Tuning a minibinder against a Sulfurospirillum nucleoside 2-deoxyribosyltransferase

The starting design is an 85-residue minibinder that rests its first and third helices against a mostly helical face of the target, a nucleoside 2-deoxyribosyltransferase from Sulfurospirillum. Its N-terminal loop reaches across to a neighboring patch. All structures and binding outcomes here come from computation, not measurement.

Target: MKKIYIAGFDVFKPDSKEIGKAHKLTCKTYGYEGLYPLDNEIDSSWSKQVAREFIYTKNIELIHSCDIVIANANPFRGDELDSGTAFEIGYAKALNKQVILYMDDTRAYKEKLTCKASDILDTKGMFIEDFDFPLNLMFGDCEIVEGGFKEALLSL

Starting design: MSYYAPRTPEERALDERQDEVIDELAELLRASADASDDDKFDLVLELFEEFGLSPDDDFSVYAYREQFGSGNGRGYTREEIEARM

Predicted complex (target, then binder):
């Protein structure tokens, strides 16, 4: 049974565990095993540093063990996807894992950017990426599916 | 770190019931792949009841939304699920 690492900013939602279970249900329904970051519980007696190191180590172990990464690439805390998710995508690609991203709005990045000052500069004077691609160009070797987790899974 | 914290005994009991139903629910959905969405919805409700899960539980709402909703992550709201009961 192939294993799917479930990545994305949903881990920060108050109802994250329930979201993760819904994704695992979808995985299991279509013959996959879902791996979710919140599957690894921390001990409330641990220091913040021990907990952080445990979470990192366990998430890396899950990525190594998976066959596929499905990642929520919707904007988080701004116009970009979650930085932790971006790290996991890059890590998985380096391990030659299949990576599928999903997002609601697949228009070109330039069309979606909220901090534009002009057609070529953002409000901080930085050039706006214009490659007719929905995300930063470094994600260009990932399949991008318009929709939610189930739509990404069904594209396999 | 709080969203990683251990749950209360009541929350843990609910969590365990949810985990137990996932395997049964996945098999039910796979076995009924050709059934109408209304028939699937009814079967899922019966299974949730057997496991003591409320249809307005966050897991139930997200499960229905993902399984029976249209694309883009939009599906049944909590209110919509409650109205079908």
């Amino acid at each position: 049974m192939k294993k799917i690492y479930i990545a994305g900013f949903d881990v920060f939602k108050p109802d994250s565990k329930e979201i993760g279970k819904a994704h695992k249900l979808t995985c299991k329904t279509y013959g996959y095993e879902g791996l979710y970051p919140l599957d690894n519980e921390i001990d409330s007696s641990w220091s913040k540093q021990v907990a952080r190191e445990f979470i990192y180590t366990k998430n890396i172990e899950l990525i190594h063990s998976c066959d596929i990464v499905i990642a929520n690439a919707n904007p988080f805390r701004g116009d970009e996807l979650d930085s932790g998710t971006a790290f996991e995508i890059g890590y998985a690609k380096a391990l030659n894992k299949q990576v599928i991203l999903y997002m609601d709005d697949t228009r070109a990045y330039k069309e979606k950017l909220t901090c534009k000052a002009s057609d070529i500069l953002d409000t901080k004077g930085m050039f706006i990426e214009d490659f007719d691609f929905p995300l930063n160009l470094m994600f260009g070797d990932c399949e991008i599916v318009e929709g939610g987790f189930k739509e990404a899974l069904l594209s396999l | 770190m709080s969203y990683y914290a251990p749950r209360t005994p009541e929350e843990r009991a609910l969590d365990e019931r949810q985990d137990e139903v996932i395997d049964e629910l996945a098999e039910l959905l796979r076995a009924s792949a050709d059934a109408s969405d209304d028939d699937k919805f009814d079967l899922v409700l019966e299974l949730f009841e057997e496991f003591g899960l409320s249809p307005d539980d966050d897991f139930s709402v997200y499960a229905y939304r993902e399984q029976f909703g249209s694309g883009n992550g939009r599906g049944y709201t909590r209110e919509e699920i409650e109205a079908r009961m």

The binder's first helix runs along target Lys21, Leu25 and Lys28, its third meets the stretch from target Asp15 to Thr26, and its loop lies near target Leu38 and Ile42. Mutations are always in the binder, and each variant is compared with the parent, the best design so far.

Is Glu66 to Met with Asn72 to Glu a neutral change for predicted binding? No, it is strongly detrimental. Glu66, in the third helix, hydrogen-bonds to target His23 and Thr26 and leans on Phe149. Methionine offers only nonpolar contact with target Ala22 and His23, so the missing bonds are a likely cause. Loop position 72 also gives up its faint contacts.

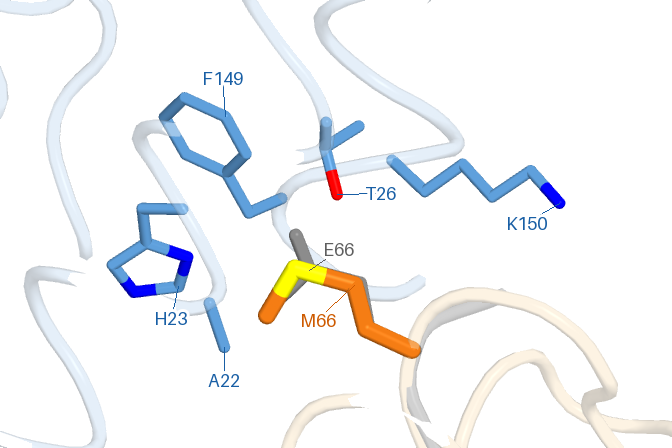
Glu66 to Met near target His23, Thr26 and Phe149, with the old side chain gray, the new one orange and the target's residues blue. Dashes in these pictures mark polar contacts in a single prediction; the text goes by what most predictions agree on, which may be fewer bonds.

Any predicted binding penalty from Ile22 to Ala with Asn72 to Asp? Yes, a penalty. Ile22, in the first helix, covers target Lys21 and Leu25, whereas alanine just grazes that leucine. Binder Leu29 loses the same partner, suggesting a loosened hydrophobic patch. Asp72 makes no lasting contact.

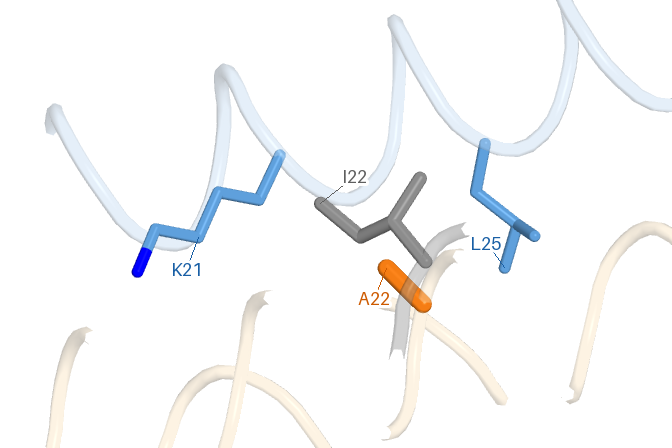
Ile22 to Ala beside target Lys21 and Leu25.

What is the expected affinity change for Tyr4 to Ile with Asn72 to Gln? None to speak of. In the N-terminal loop, isoleucine keeps tyrosine's contact with target Ile42 but drops Leu38 and Ile55, and Gln72 stays clear of the target. The ring appears dispensable here.

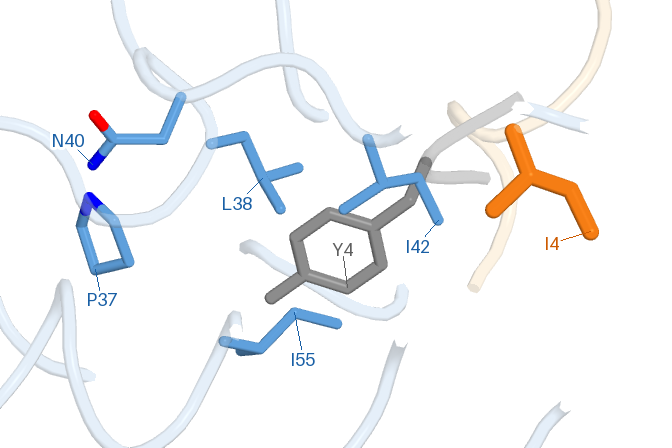
Tyr4 to Ile near target Leu38, Ile42 and Ile55.

Is modelled binding lost with Asp19 to Ala and Asn72 to Gln? Yes, it declines. Alanine removes the first helix's salt bridge from position 19 to target Lys21, and binder Asp15 loses its backbone hydrogen bond to that lysine. Since Gln72 was tolerated in the previous variant, the missing acid is the likelier cause.

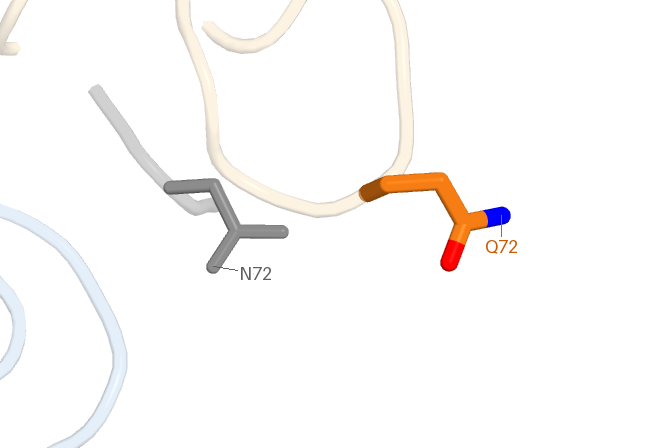
Asn72 to Gln, with the old binder laid onto the new pose and no target residue close enough to draw.

Is Glu66 to Thr with Asn72 to Lys neutral as far as predicted binding goes? No, it is detrimental. Threonine is polar but apparently too short to reproduce glutamate's hydrogen bonds, and only brushes target Ala22, Thr26 and Lys150. Lys72 finds no steady partner.

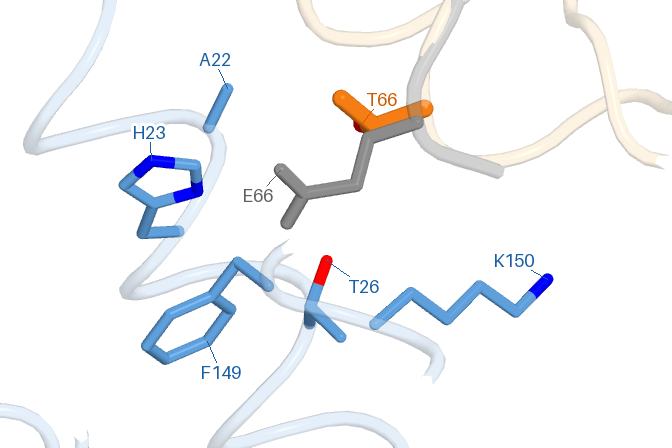
Glu66 to Thr near target Ala22, His23, Thr26 and Lys150.

Any computed binding penalty from Pro6 to Ala with Ala26 to Arg? Yes, a large one, and the complex cannot be modelled reliably. In the parent, loop residue Pro6 touches target Ser44, while Ala26, in the first helix, sits against target Lys28. A long, positive arginine may crowd and repel that lysine.

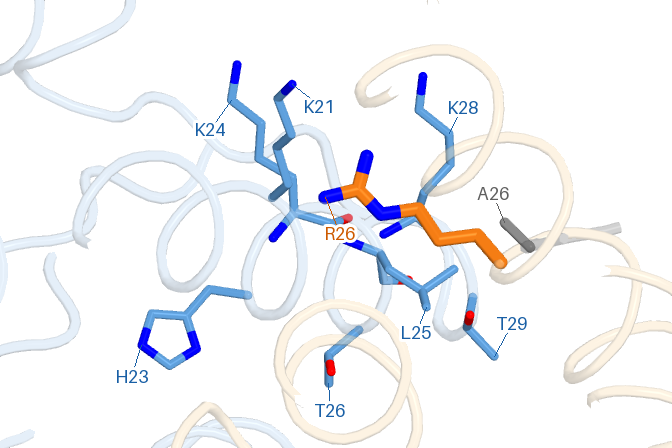
Ala26 to Arg near target Leu25, Lys28 and Thr29, with the variant laid onto the parent's pose.

What affinity change is expected for Gln18 to Glu with Glu66 to Leu? A large decrease, with no dependable placement of the binder. Gln18, in the first helix, hydrogen-bonds to target Lys21, which glutamate could in principle also do. Leucine cannot supply Glu66's hydrogen bonds, making it the readier suspect.

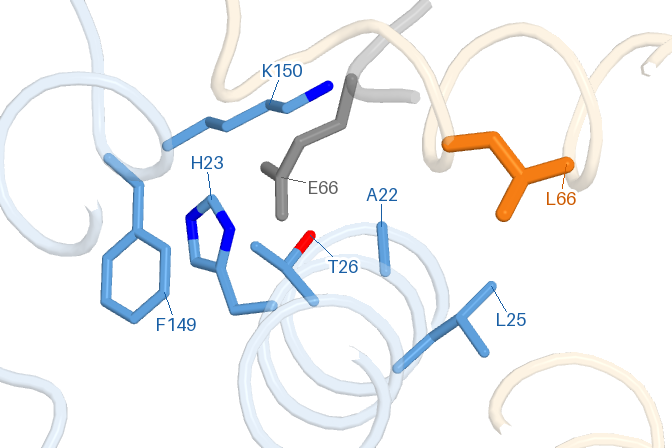
Glu66 to Leu near target His23, Thr26 and Phe149.

Is predicted binding lost with Arg7 to Glu and Phe59 to Pro? Yes, it falls sharply, and the pose becomes uncertain. Loop residue Arg7 lies near target Lys17 and Lys21, so an acid looks suitable. Proline, however, removes a ring resting on target Glu18 and Lys21 and may distort the third helix.

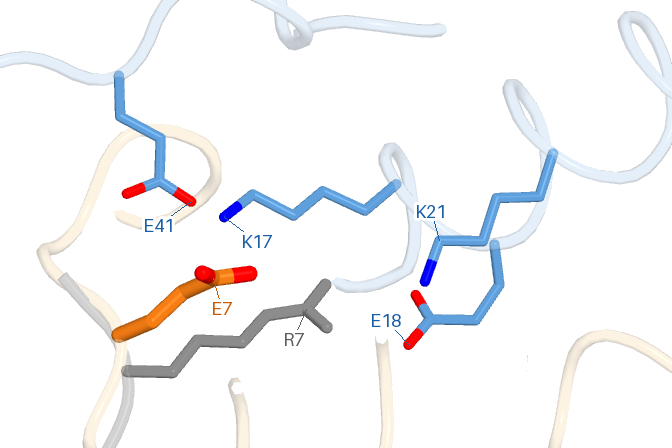
Arg7 to Glu near target Lys17, Lys21 and Glu41, with the variant laid onto the parent's pose.

Is Arg30 to Met with Ala63 to Arg a neutral change for computed binding? No, it is very detrimental and leaves no trustworthy pose. Arg30, in the first helix, donates a hydrogen bond to the backbone of target Lys28, which methionine's side chain cannot do. Ala63, in the third, skims target Ala22 and Leu25, where arginine may not fit.

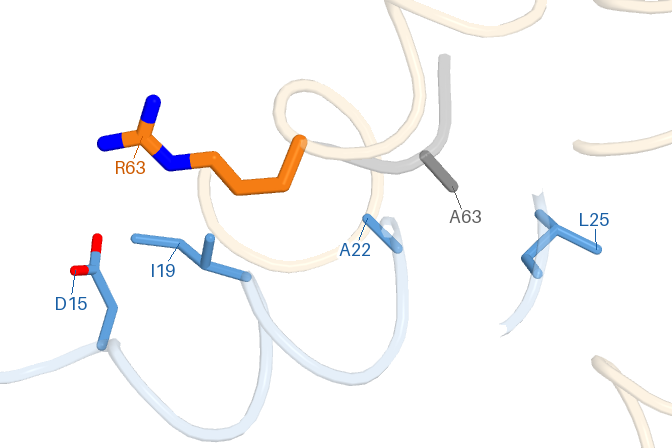
Ala63 to Arg near target Ala22 and Leu25, with the variant laid onto the parent's pose.

Any predicted binding penalty from Gln18 to Asn with Glu66 to Phe? Yes, a heavy one, with the binder's position unresolved. The shorter asparagine may fall short of target Lys21, and phenylalanine puts a bulky ring where glutamate bonded to target His23 and Thr26. Either could be responsible.

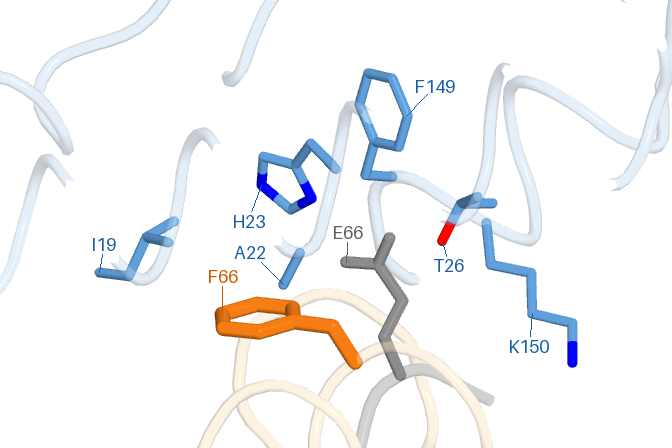
Glu66 to Phe near target His23, Thr26 and Phe149.

What is the expected affinity change for Arg30 to Glu with Glu66 to Lys? A steep decrease, without a credible pose. Both charges are reversed. Glu30 cannot donate to the backbone of target Lys28, and Lys66 brings a positive charge toward target His23 and Lys150, so both polar anchors probably suffer.

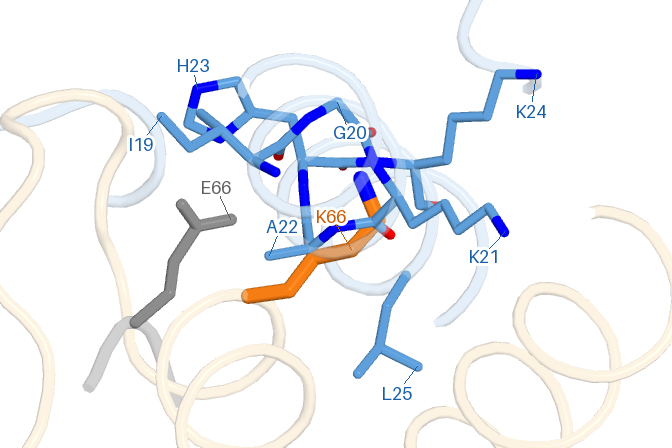
Glu66 to Lys near target Ala22 and His23, with the variant laid onto the parent's pose.

Is modelled binding lost with Ser32 to Thr and Arg74 to Glu? No, it is gained. Neither position 32, in the first helix, nor position 74, in a loop, touches the target steadily before or after, so the contacts do not explain the gain. Both mutations carry forward in the new parent.

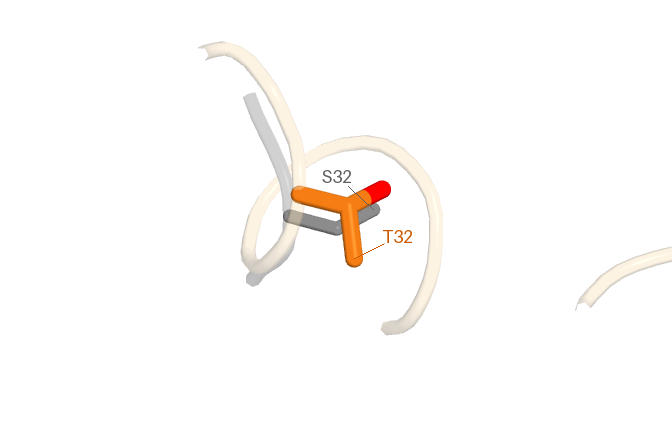
Ser32 to Thr, with no target residue close enough to draw.

Is Tyr3 to Gln with Ile22 to Leu neutral for predicted binding? Yes, about neutral, and the parent stays. Glutamine preserves the loop's contact with target Leu38. Leu22 still covers target Leu25 and trades Lys21 for Lys28, suggesting that a similarly sized hydrophobic side chain serves there.

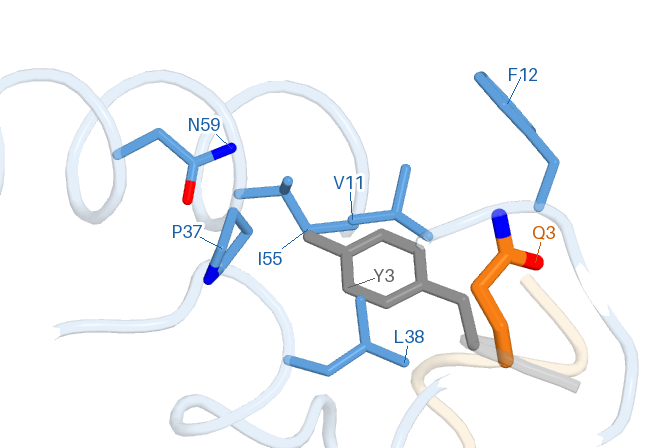
Tyr3 to Gln near target Val11, Phe12 and Leu38.

Any computed binding penalty from Gln18 to Trp with Phe59 to Lys? Yes, a severe one, and the binder shifts. Trp18 lies on target Lys21 and Leu25 without glutamine's hydrogen bond, while Lys59 retains only target Glu18. Binder Asp19 also loses its salt bridge to Lys21. A new bridge from binder Asp37 to target Lys150 apparently cannot compensate.

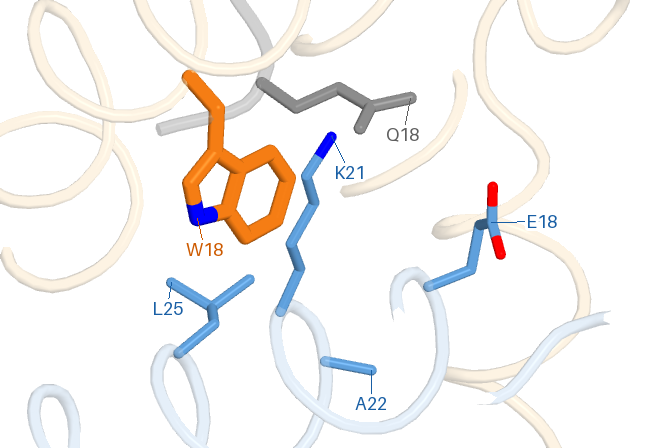
Gln18 to Trp beside target Lys21 and Leu25.

What affinity change is expected for Ile22 to Ser with Leu29 to Met? A large decrease. Both original side chains press on target Leu25 from the first helix. Small, polar serine hardly reaches it, and methionine only grazes target Thr29, so lost hydrophobic cover probably outweighs the hydrogen bonds gained elsewhere.

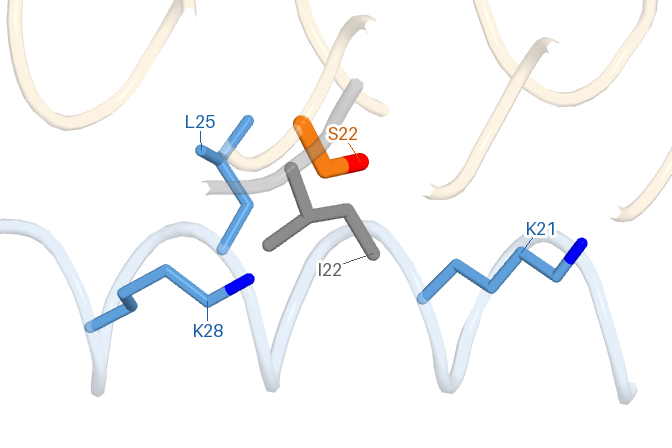
Ile22 to Ser near target Lys21, Leu25 and Lys28.

Is predicted binding lost with Tyr4 to Phe and Ala26 to Val? Yes, it declines. Phe4 keeps target Ile55 but swaps Ile42 for Phe12. Val26 meets the same target residues as alanine, Lys28 and Thr29, though its branched side chain suits a helix less well. The contacts single out neither mutation.

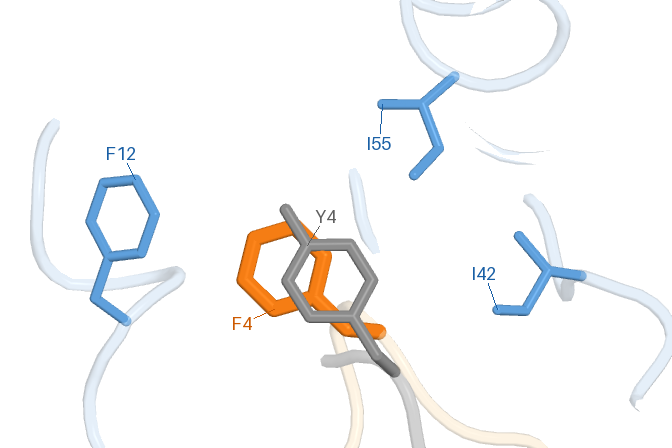
Tyr4 to Phe near target Phe12, Ile42 and Ile55.

Is Asp58 to Tyr with Phe59 to His neutral for modelled binding? No, it is highly detrimental, and the pose is unreliable. Tyrosine removes a negative charge from beside target Asp15 and Glu18 but adds bulk. The more polar histidine may replace phenylalanine poorly against target Glu18 and Lys21.

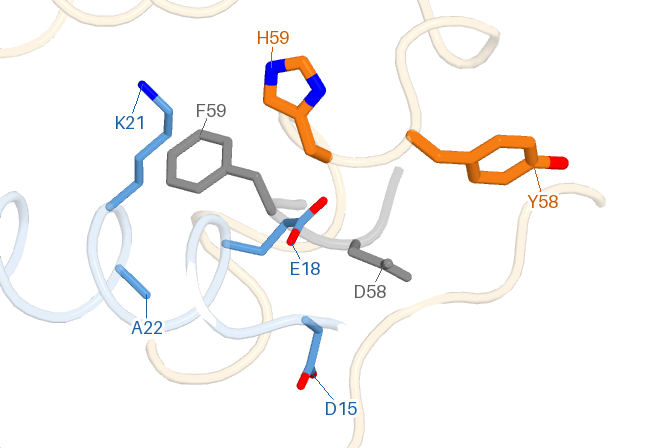
Asp58 to Tyr and Phe59 to His near target Asp15, Glu18 and Lys21.

Any predicted binding penalty from Pro6 to Asp with Tyr62 to Asn? None; it is a bonus, and both mutations are kept. Asp6 turns a simple contact with target Ser44 into a hydrogen bond, and binder Tyr3 gains a backbone hydrogen bond with target Ile42. In the third helix, the smaller Asn62 preserves tyrosine's bond to target Asp15 and its contact with Ile19. A better-seated loop may explain the gain, though neither mutation is tested alone.

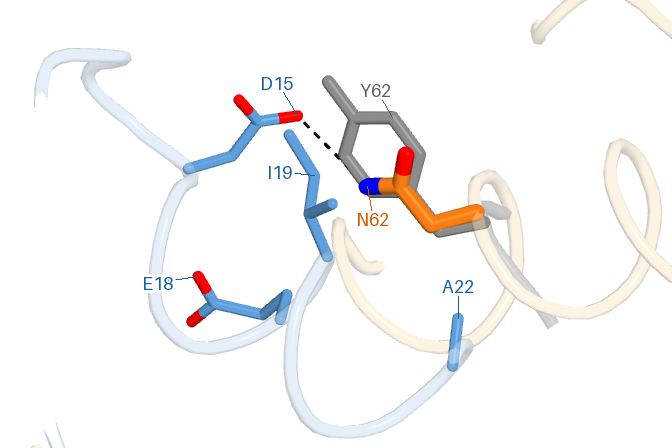
Tyr62 to Asn near target Asp15 and Ile19.

The best design overall carries Pro6 to Asp, Ser32 to Thr, Tyr62 to Asn and Arg74 to Glu. Its interface is confidently modelled, and its predicted binding is far better than the starting design's.

Final design: MSYYADRTPEERALDERQDEVIDELAELLRATADASDDDKFDLVLELFEEFGLSPDDDFSVNAYREQFGSGNGEGYTREEIEARM

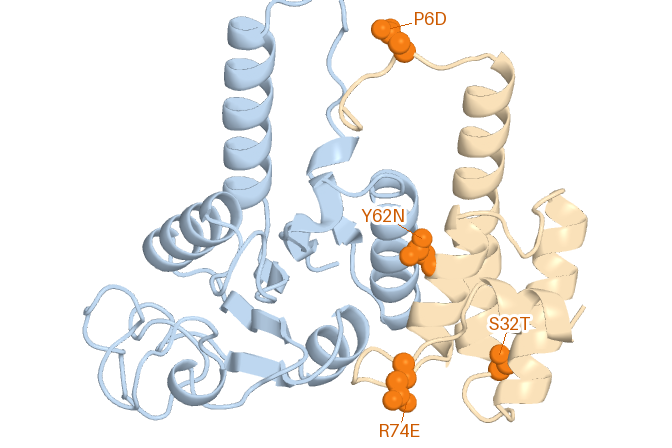
The final complex, with the target pale blue, the binder pale orange and side chains that differ from the start as orange spheres.

Because mutations come in pairs, lessons about single positions remain inferences. The predictions favor surrounding target Lys21 with binder Asp15, Gln18, Asp19 and Phe59, and covering target Leu25 with sizeable hydrophobic side chains at binder positions 22 and 29. Near target Lys28, they favor an acid at 23, a small residue at 26 and arginine at 30. Glutamate at 66 suits target His23 and Thr26, while a hydrogen-bonding side chain at 62 serves target Asp15. The N-terminal loop does best with its backbone paired to target Ile42 and aspartate at 6 bonding to target Ser44.

The predictions argue against shrinking position 22, removing the acid at 19, crowding position 26 or 63, and replacing Gln18, Arg30, Phe59 or Glu66 with any of the side chains tried.